# Side-chain choices in a minibinder for a HicB family protein

The target was a HicB family protein from unclassified Bosea.

Target sequence: MQFVAVIEKEPRSLYGGWFPDVPGAISVGTTLDECVASARSSLLAWAVDALAQGERLPSARALQEIQADRDVKAARKRGAVFVAVPLKLWG

Starting binder sequence: DDDDDDDDDDELEEIAEELFEAVKKGDEEDFERKLRKIHERFARLLSAAGASPPTISAAFTRLIRLVRQGASLATVAQDAKDIYREAAAQ

Predicted complex (target, then binder):
């Protein structure tokens, strides 16, 4: 299962990552690669806690599906990078 | 002579308050960007204590989920302090 992360960088800030399908899973990093690694950890923490609370995981939409979202369109206009992030719940 | 503990606790309480308020307001246009700013502040403090970036991001996400699940500000603030103390004790 993979979720698309939106990675952005503002001037004088860290790289920031968020997931259109997983509100509240947030990451930061000094490089793009670090931000993606942190996004993986945020997604895993989100999912582990959601399952522990008896919640269902959100649906993982493909990139072409999330591009219809208004916030994703705005991020694309700002030059955001889109990365597919795998969710691995068990080793 | 316990001044260091008090300063860090105060900053962690401020971070927890900002996180709590941001999450409770929710669906604001700048929600994700606001959370990222708070995260940067949390990450600076935890990194200085020796925590790794993946650990920091996982911890921050769990704090967000606590607020969404109805945890009190006091609970969220205490968890943030506990995370910091664990990192500093390593």
């Amino acid at each position: 299962m993979q979720f698309v992360a939106v990675i952005e960088k503002e001037p004088r800030s860290l790289y920031g990552g968020w997931f259109p399908d997983v509100p509240g899973a947030i990451s930061v990093g000094t490089t793009l690669d670090e931000c993606v690694a942190s996004a993986r950890s945020s997604l895993l923490a989100w999912a582990v806690d959601a399952l522990a609370q008896g919640e269902r995981l959100p649906s993982a939409r493909a990139l072409q599906e999330i591009q219809a979202d208004r916030d994703v369109k705005a991020a694309r206009k700002r030059g955001a990078v889109f990365v597919a992030v795998p969710l691995k719940l068990w080793g | 002579d316990d001044d260091d503990d008090d300063d860090d606790d105060d900053e962690l309480e401020e971070i927890a308050e900002e996180l709590f308020e941001a999450v409770k307001k929710g669906d604001e246009e700048d929600f994700e960007r606001k959370l990222r700013k708070i995260h940067e502040r949390f990450a600076r403090l935890l990194s200085a204590a020796g925590a790794s970036p993946p650990t920091i991001s996982a911890a921050f996400t769990r704090l967000i989920r606590l607020v969404r699940q109805g945890a009190s500000l006091a609970t969220v603030a205490q968890d943030a302090k506990d995370i910091y103390r664990e990192a500093a004790a390593q």

Every structure and every effect on binding described here came from computation, and none was measured in an experiment.

## The binding faces of helices 2 and 3

The first design carried T61M in binder helix 3, where Thr61 had hydrogen-bonded to target Ser42 and rested against Ser42, Ala45 and Trp46. Predicted binding showed a large loss relative to the running best, at this point the starting sequence. No reliable binding pose emerged. Methionine is longer than threonine and has no hydroxyl, so it probably crowded the site while giving up the hydrogen bond.

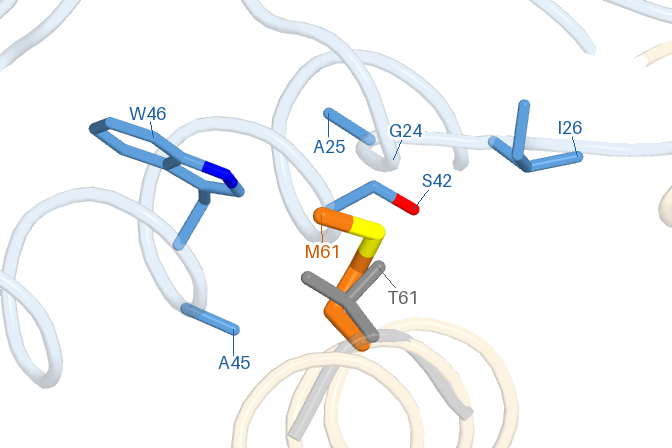
T61M laid onto the earlier pose near target Ser42, Ala45 and Trp46, with the old side chain gray, the new one orange and target residues blue. These views use one predicted model apiece and draw its polar contacts as dashes; the description keeps to bonds found in a majority of the models.

L35W changed a leucine in binder helix 2 that lay against target Ile26. With L35W in place, modelled binding was weaker than for the running best. The tryptophan still met Ile26, but contacts shifted elsewhere: binder Phe60 reached target Ile26, for example, while binder Arg36 left target Gly16 and binder Gln69 left target Gln53. The larger ring may have nudged the helices into a poorer fit.

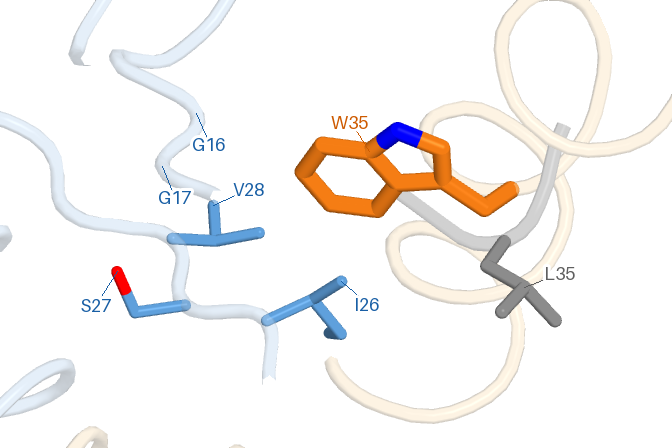
L35W near target Gly16, Gly17, Ile26, Ser27 and Val28.

R65I replaced a helix 3 arginine that lay along target Trp46, Asp49 and Ala50 and formed salt bridges with Asp49 and Glu55. This binder was predicted to be a far weaker hit than the running best, and it could not be placed with confidence. A short, uncharged isoleucine presumably supplied neither the reach nor the charge that suited this acidic patch.

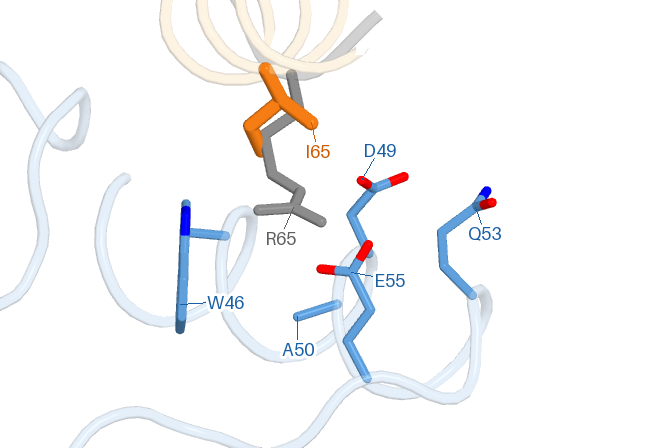
R65I near target Trp46, Asp49, Ala50 and Glu55.

E40K reversed a charge in helix 2, where binder Glu40 had touched target Leu14 and hydrogen-bonded to its backbone. The computed result for binding was a large loss against the running best, with no dependable pose. A carboxylate can accept a hydrogen bond from a backbone NH and a lysine side chain cannot, which likely cost the binder an anchor.

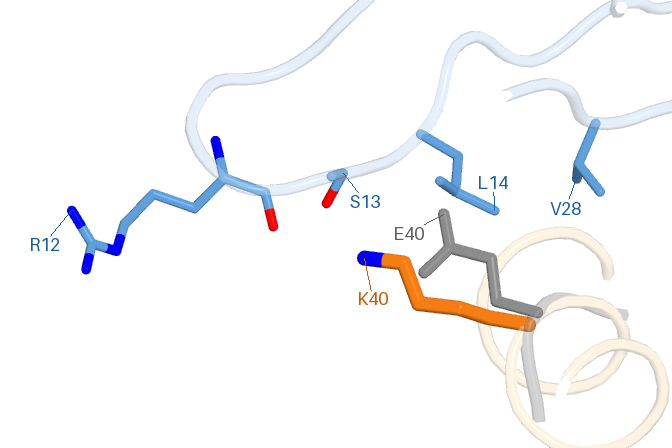
E40K laid onto the earlier pose, beside target Arg12, Ser13, Leu14 and Val28.

E40Y+P53Y+R65W changed binder Glu40 and Arg65, with their respective links to target Leu14 and the acidic patch, along with binder Pro53, which touched target Glu34. With these in place, binding was expected to be weaker than for the running best. Binder Tyr40 lay against target Ser13 and Leu14, binder Tyr53 spread over target Val28, Gly29, Thr30 and Glu34, and binder Trp65 covered the arginine's former partners. The added aromatic surface apparently did not repay the lost hydrogen bonds and salt bridges, though no single substitution could be blamed.

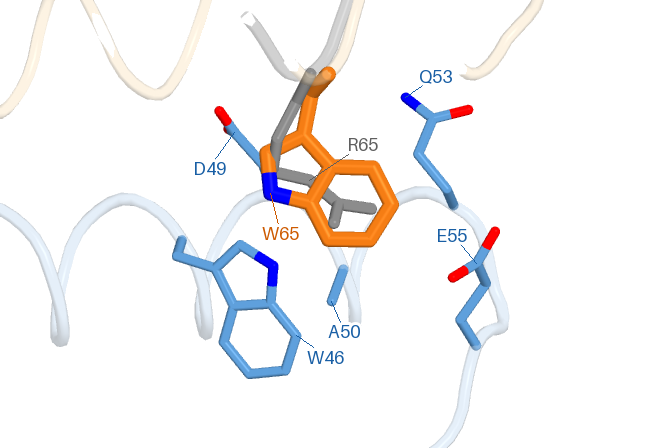
R65W near target Trp46, Asp49, Ala50 and Glu55.

## The middle of helix 3

R62L altered a binder arginine that only grazed target Ala45. The resulting binder was a far stronger predicted hit than the running best, and R62L was carried forward. Binder Leu62 settled against target Ala45 and Asp49. Nearby, binder Phe60 met target Ile26, and binder Thr61 gained a contact with target Ala25 and a hydrogen bond to the backbone of target Ile26. A compact nonpolar side chain probably suited the alanine's methyl group and let helix 3 seat more closely.

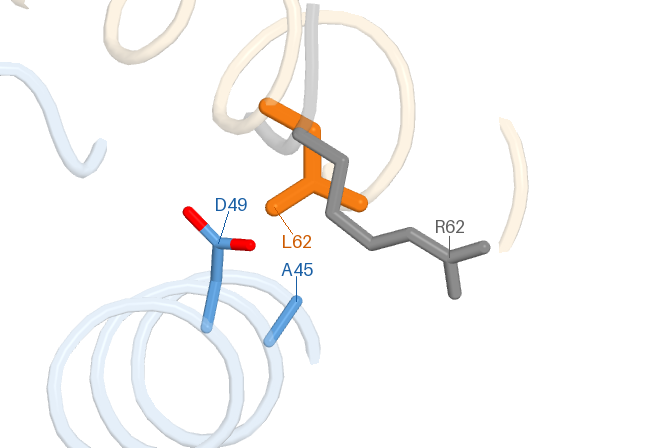
R62L beside target Ala45 and Asp49.

On this new background, T61W replaced the threonine that now touched target Ala25 and Trp46 and hydrogen-bonded to both Ser42 and the Ile26 backbone. When binding was modelled, the result was a large loss relative to the running best. The variant had no trustworthy pose, as might follow from forcing an indole ring into a space suited to threonine.

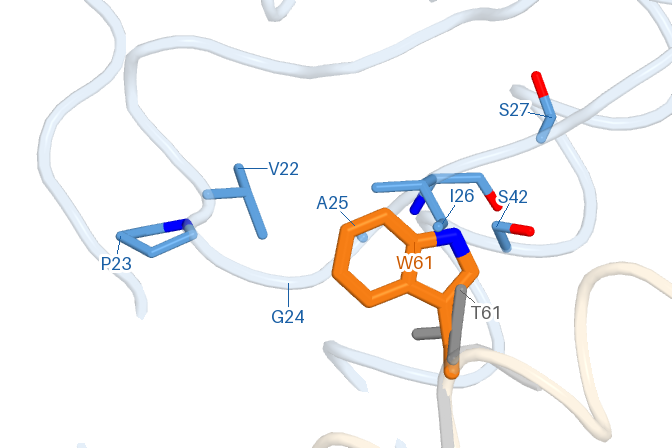
T61W laid onto the earlier pose, among target residues Val22 through Ser27 and Ser42.

## Hydrogen bonds to the target backbone

E40G removed the side chain of binder Glu40, which in the running best touched target Ser13 and Leu14 and bonded to the Leu14 backbone. With glycine there, predicted binding was far weaker than for the running best, and the binder's placement was uncertain. Because glycine adds neither bulk nor positive charge, the glutamate itself seemed to matter, although glycine may also have loosened the helix.

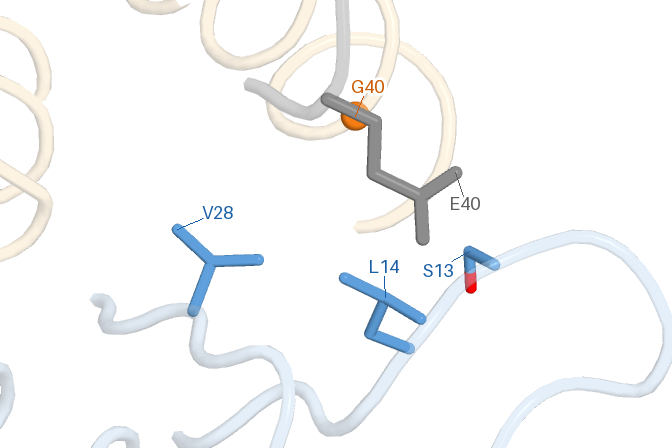
E40G near target Ser13, Leu14 and Val28.

E40K was then tried with Leu62 present in the binder, again replacing the glutamate bonded to target Leu14. This binder was computed to be a much weaker hit than the running best. A pose did emerge, in which binder Lys40 formed a salt bridge with target Glu10 while binder Arg36 lost its own bridge to that residue. Trading one bridge for another apparently left nothing to offset the missing backbone hydrogen bond.

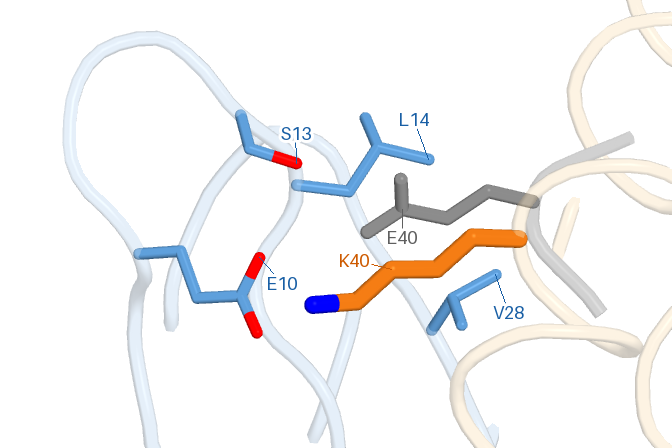
E40K near target Glu10, Ser13, Leu14 and Val28.

T61L put leucine in place of the binder threonine that bonded to target Ser42 and Ile26. The prediction for binding was a large loss against the running best, and no convincing complex was found. Like methionine and tryptophan, leucine is larger than threonine and lacks its hydroxyl, so crowding, lost hydrogen bonds or both could have been responsible.

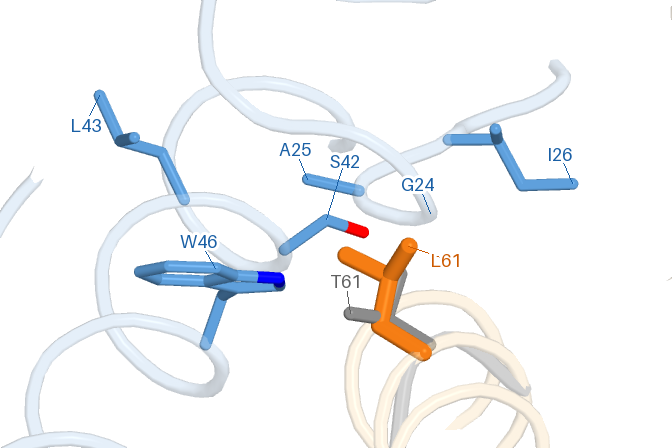
T61L laid onto the earlier pose near target Ala25, Ile26, Ser42 and Trp46.

## Across the target's strands and neighbouring helix

R36Y+P53L+T61Y involved both binding helices. Binder Arg36 had touched target Gly16 and formed salt bridges with Glu8 and Glu10. Binder Pro53 had touched target Glu34 and made a backbone hydrogen bond to Ser38, while binder Thr61 had bonded to target Ser42 and Ile26. With all three substitutions in place, modelled binding was far weaker than for the running best, and no pose was reliable. The earlier designs made tyrosine at position 61 a plausible cause, but its effect was not isolated.

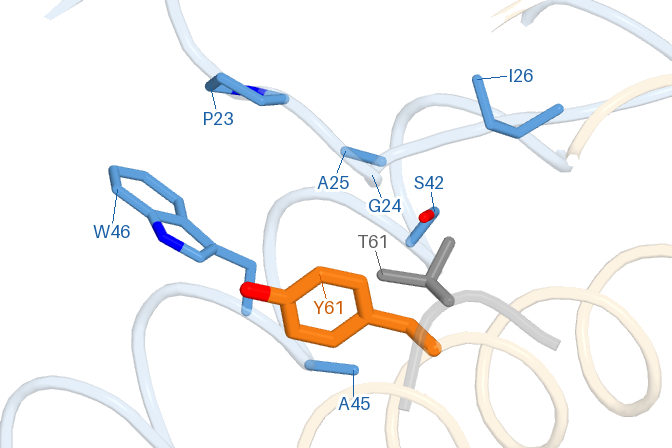
T61Y near target Gly24, Ala25, Ile26, Ser42 and Trp46.

R36I changed only binder Arg36, the partner of target Glu8, Glu10 and Gly16. The binder was a stronger predicted hit than the running best, and R36I was kept alongside R62L. Binder Ile36 retained the contact with target Gly16 without the salt bridges, and binder Arg33 came to touch target Arg78. Glycine leaves the face of a strand open, and covering it with a nonpolar side chain may have been worth more than salt bridges that compete with water.

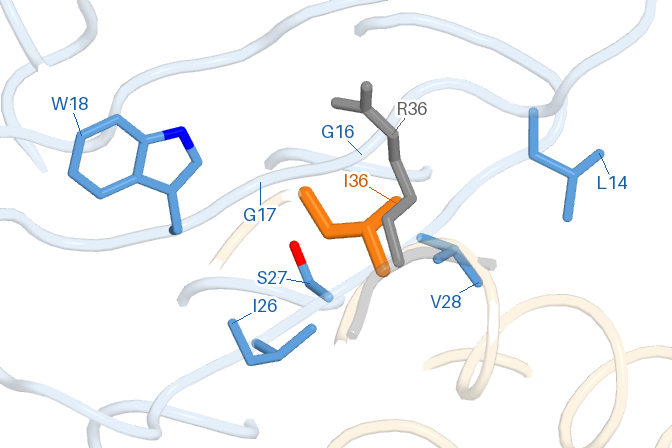
R36I near target Gly16, Gly17, Trp18 and Ile26.

H39A+P53A+I64V made three binder side chains smaller. His39 had lain on target Ile26, Ser27 and Val28, Pro53 had met target Glu34 and Ser38, and Ile64 had touched target Gly24 and Ile26. Computed binding showed a gain over the running best, and all three substitutions were carried forward. Binder Ala39 only brushed the target, Ala53 kept the proline's contacts, and Val64 kept target Gly24. Binder Ile36 now also reached target Gly17, Trp18 and Ile26, although binder Thr61 lost some packing against target Ser42. Together, the smaller residues may have let helix 2 settle closer to the strands.

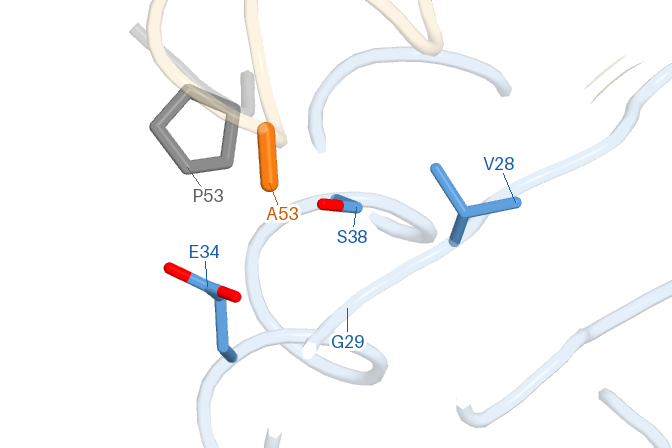
P53A near target Val28, Gly29, Glu34 and Ser38.

## The periphery and the Leu14 side of the interface

D3V+D9E+Q69K changed two binder aspartates with no lasting target contact, plus binder Gln69, which hydrogen-bonded to target Asp49 and touched Gln53. With these in place, predicted binding was about the same as for the running best, and they were not kept. Binder Val3 and Glu9 still made no persistent contact, while binder Lys69 formed a salt bridge with target Asp49 and still touched Gln53. One polar interaction seemed to stand in for another.

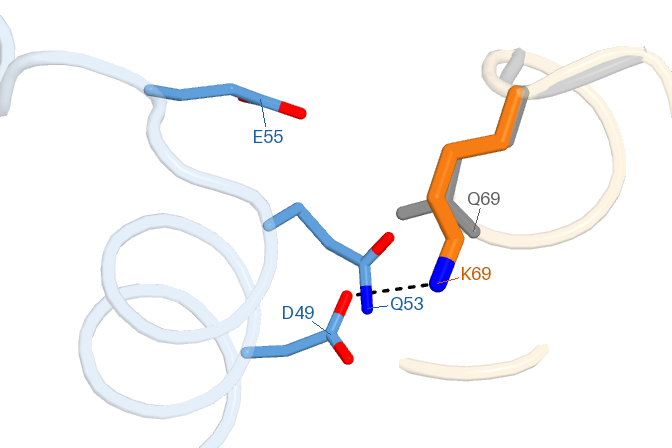
Q69K near target Asp49, Gln53 and Glu55.

E28R reversed the charge of a binder loop residue that had no regular partner on the target. This binder was modelled as a comparable hit to the running best, which stayed unchanged. The arginine found no partner either, which probably explained why its charge mattered so little.

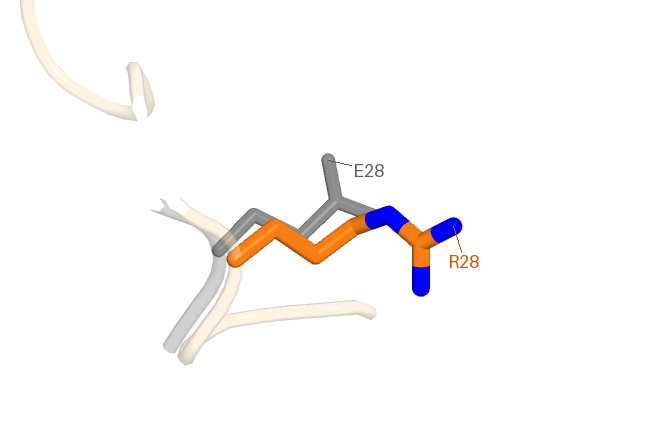
E28R, with no target residue close enough to be drawn.

E29M+E40W+A43P replaced binder Glu29, which grazed target Arg70, binder Glu40, which bonded to the backbone of target Leu14, and binder Ala43, which brushed target Leu14 and Val28. Predicted binding showed a large loss relative to the running best. Binder Met29 rested on target Arg70, and binder Pro43 made no lasting contact. Binder Trp40 touched target Leu14, Val28 and Gly29, but hydrogen-bonded to the backbone of target Tyr15 instead of Leu14. Losing the glutamate's bond and putting proline inside a helix were both plausible causes that this design could not separate.

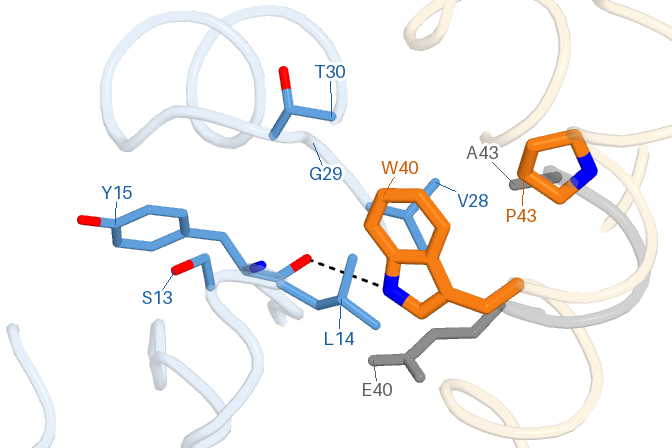
E40W and A43P near target Leu14, Tyr15, Val28 and Gly29.

## The interface as a whole

The best design overall carried R36I+H39A+P53A+R62L+I64V, and its predicted binding was far better than that of the starting binder.

Final binder sequence: DDDDDDDDDDELEEIAEELFEAVKKGDEEDFERKLIKIAERFARLLSAAGASAPTISAAFTLLVRLVRQGASLATVAQDAKDIYREAAAQ

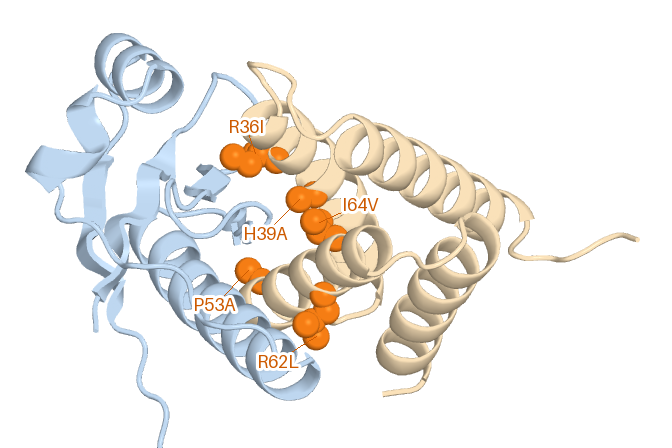
The whole final complex, with the target pale blue, the binder pale orange and side chains that differ from the start shown as orange spheres.

The predictions favored a binder that kept three polar anchors: Glu40 for the backbone of target Leu14, a small hydroxyl-bearing Thr61 for target Ser42 and the Ile26 backbone, and a long, positive Arg65 for target Asp49 and Glu55. Around these they favored medium-sized aliphatic side chains, with Leu62 against target Ala45, Ile36 over target Gly16 to Trp18, and Leu35 against target Ile26. Smaller residues at binder positions 39, 53 and 64 were favored as a group, while the substitutions tried at positions 3, 9, 28 and 69 made little difference.

The predictions argued against larger side chains at binder position 61, tryptophan at 35, and giving up Glu40 or Arg65. Proline within helix 2 was also suspect, though it was never tested alone. On this target, modelled binding benefited from a close nonpolar fit around those anchors, and every design that introduced a bulky aromatic residue fared worse.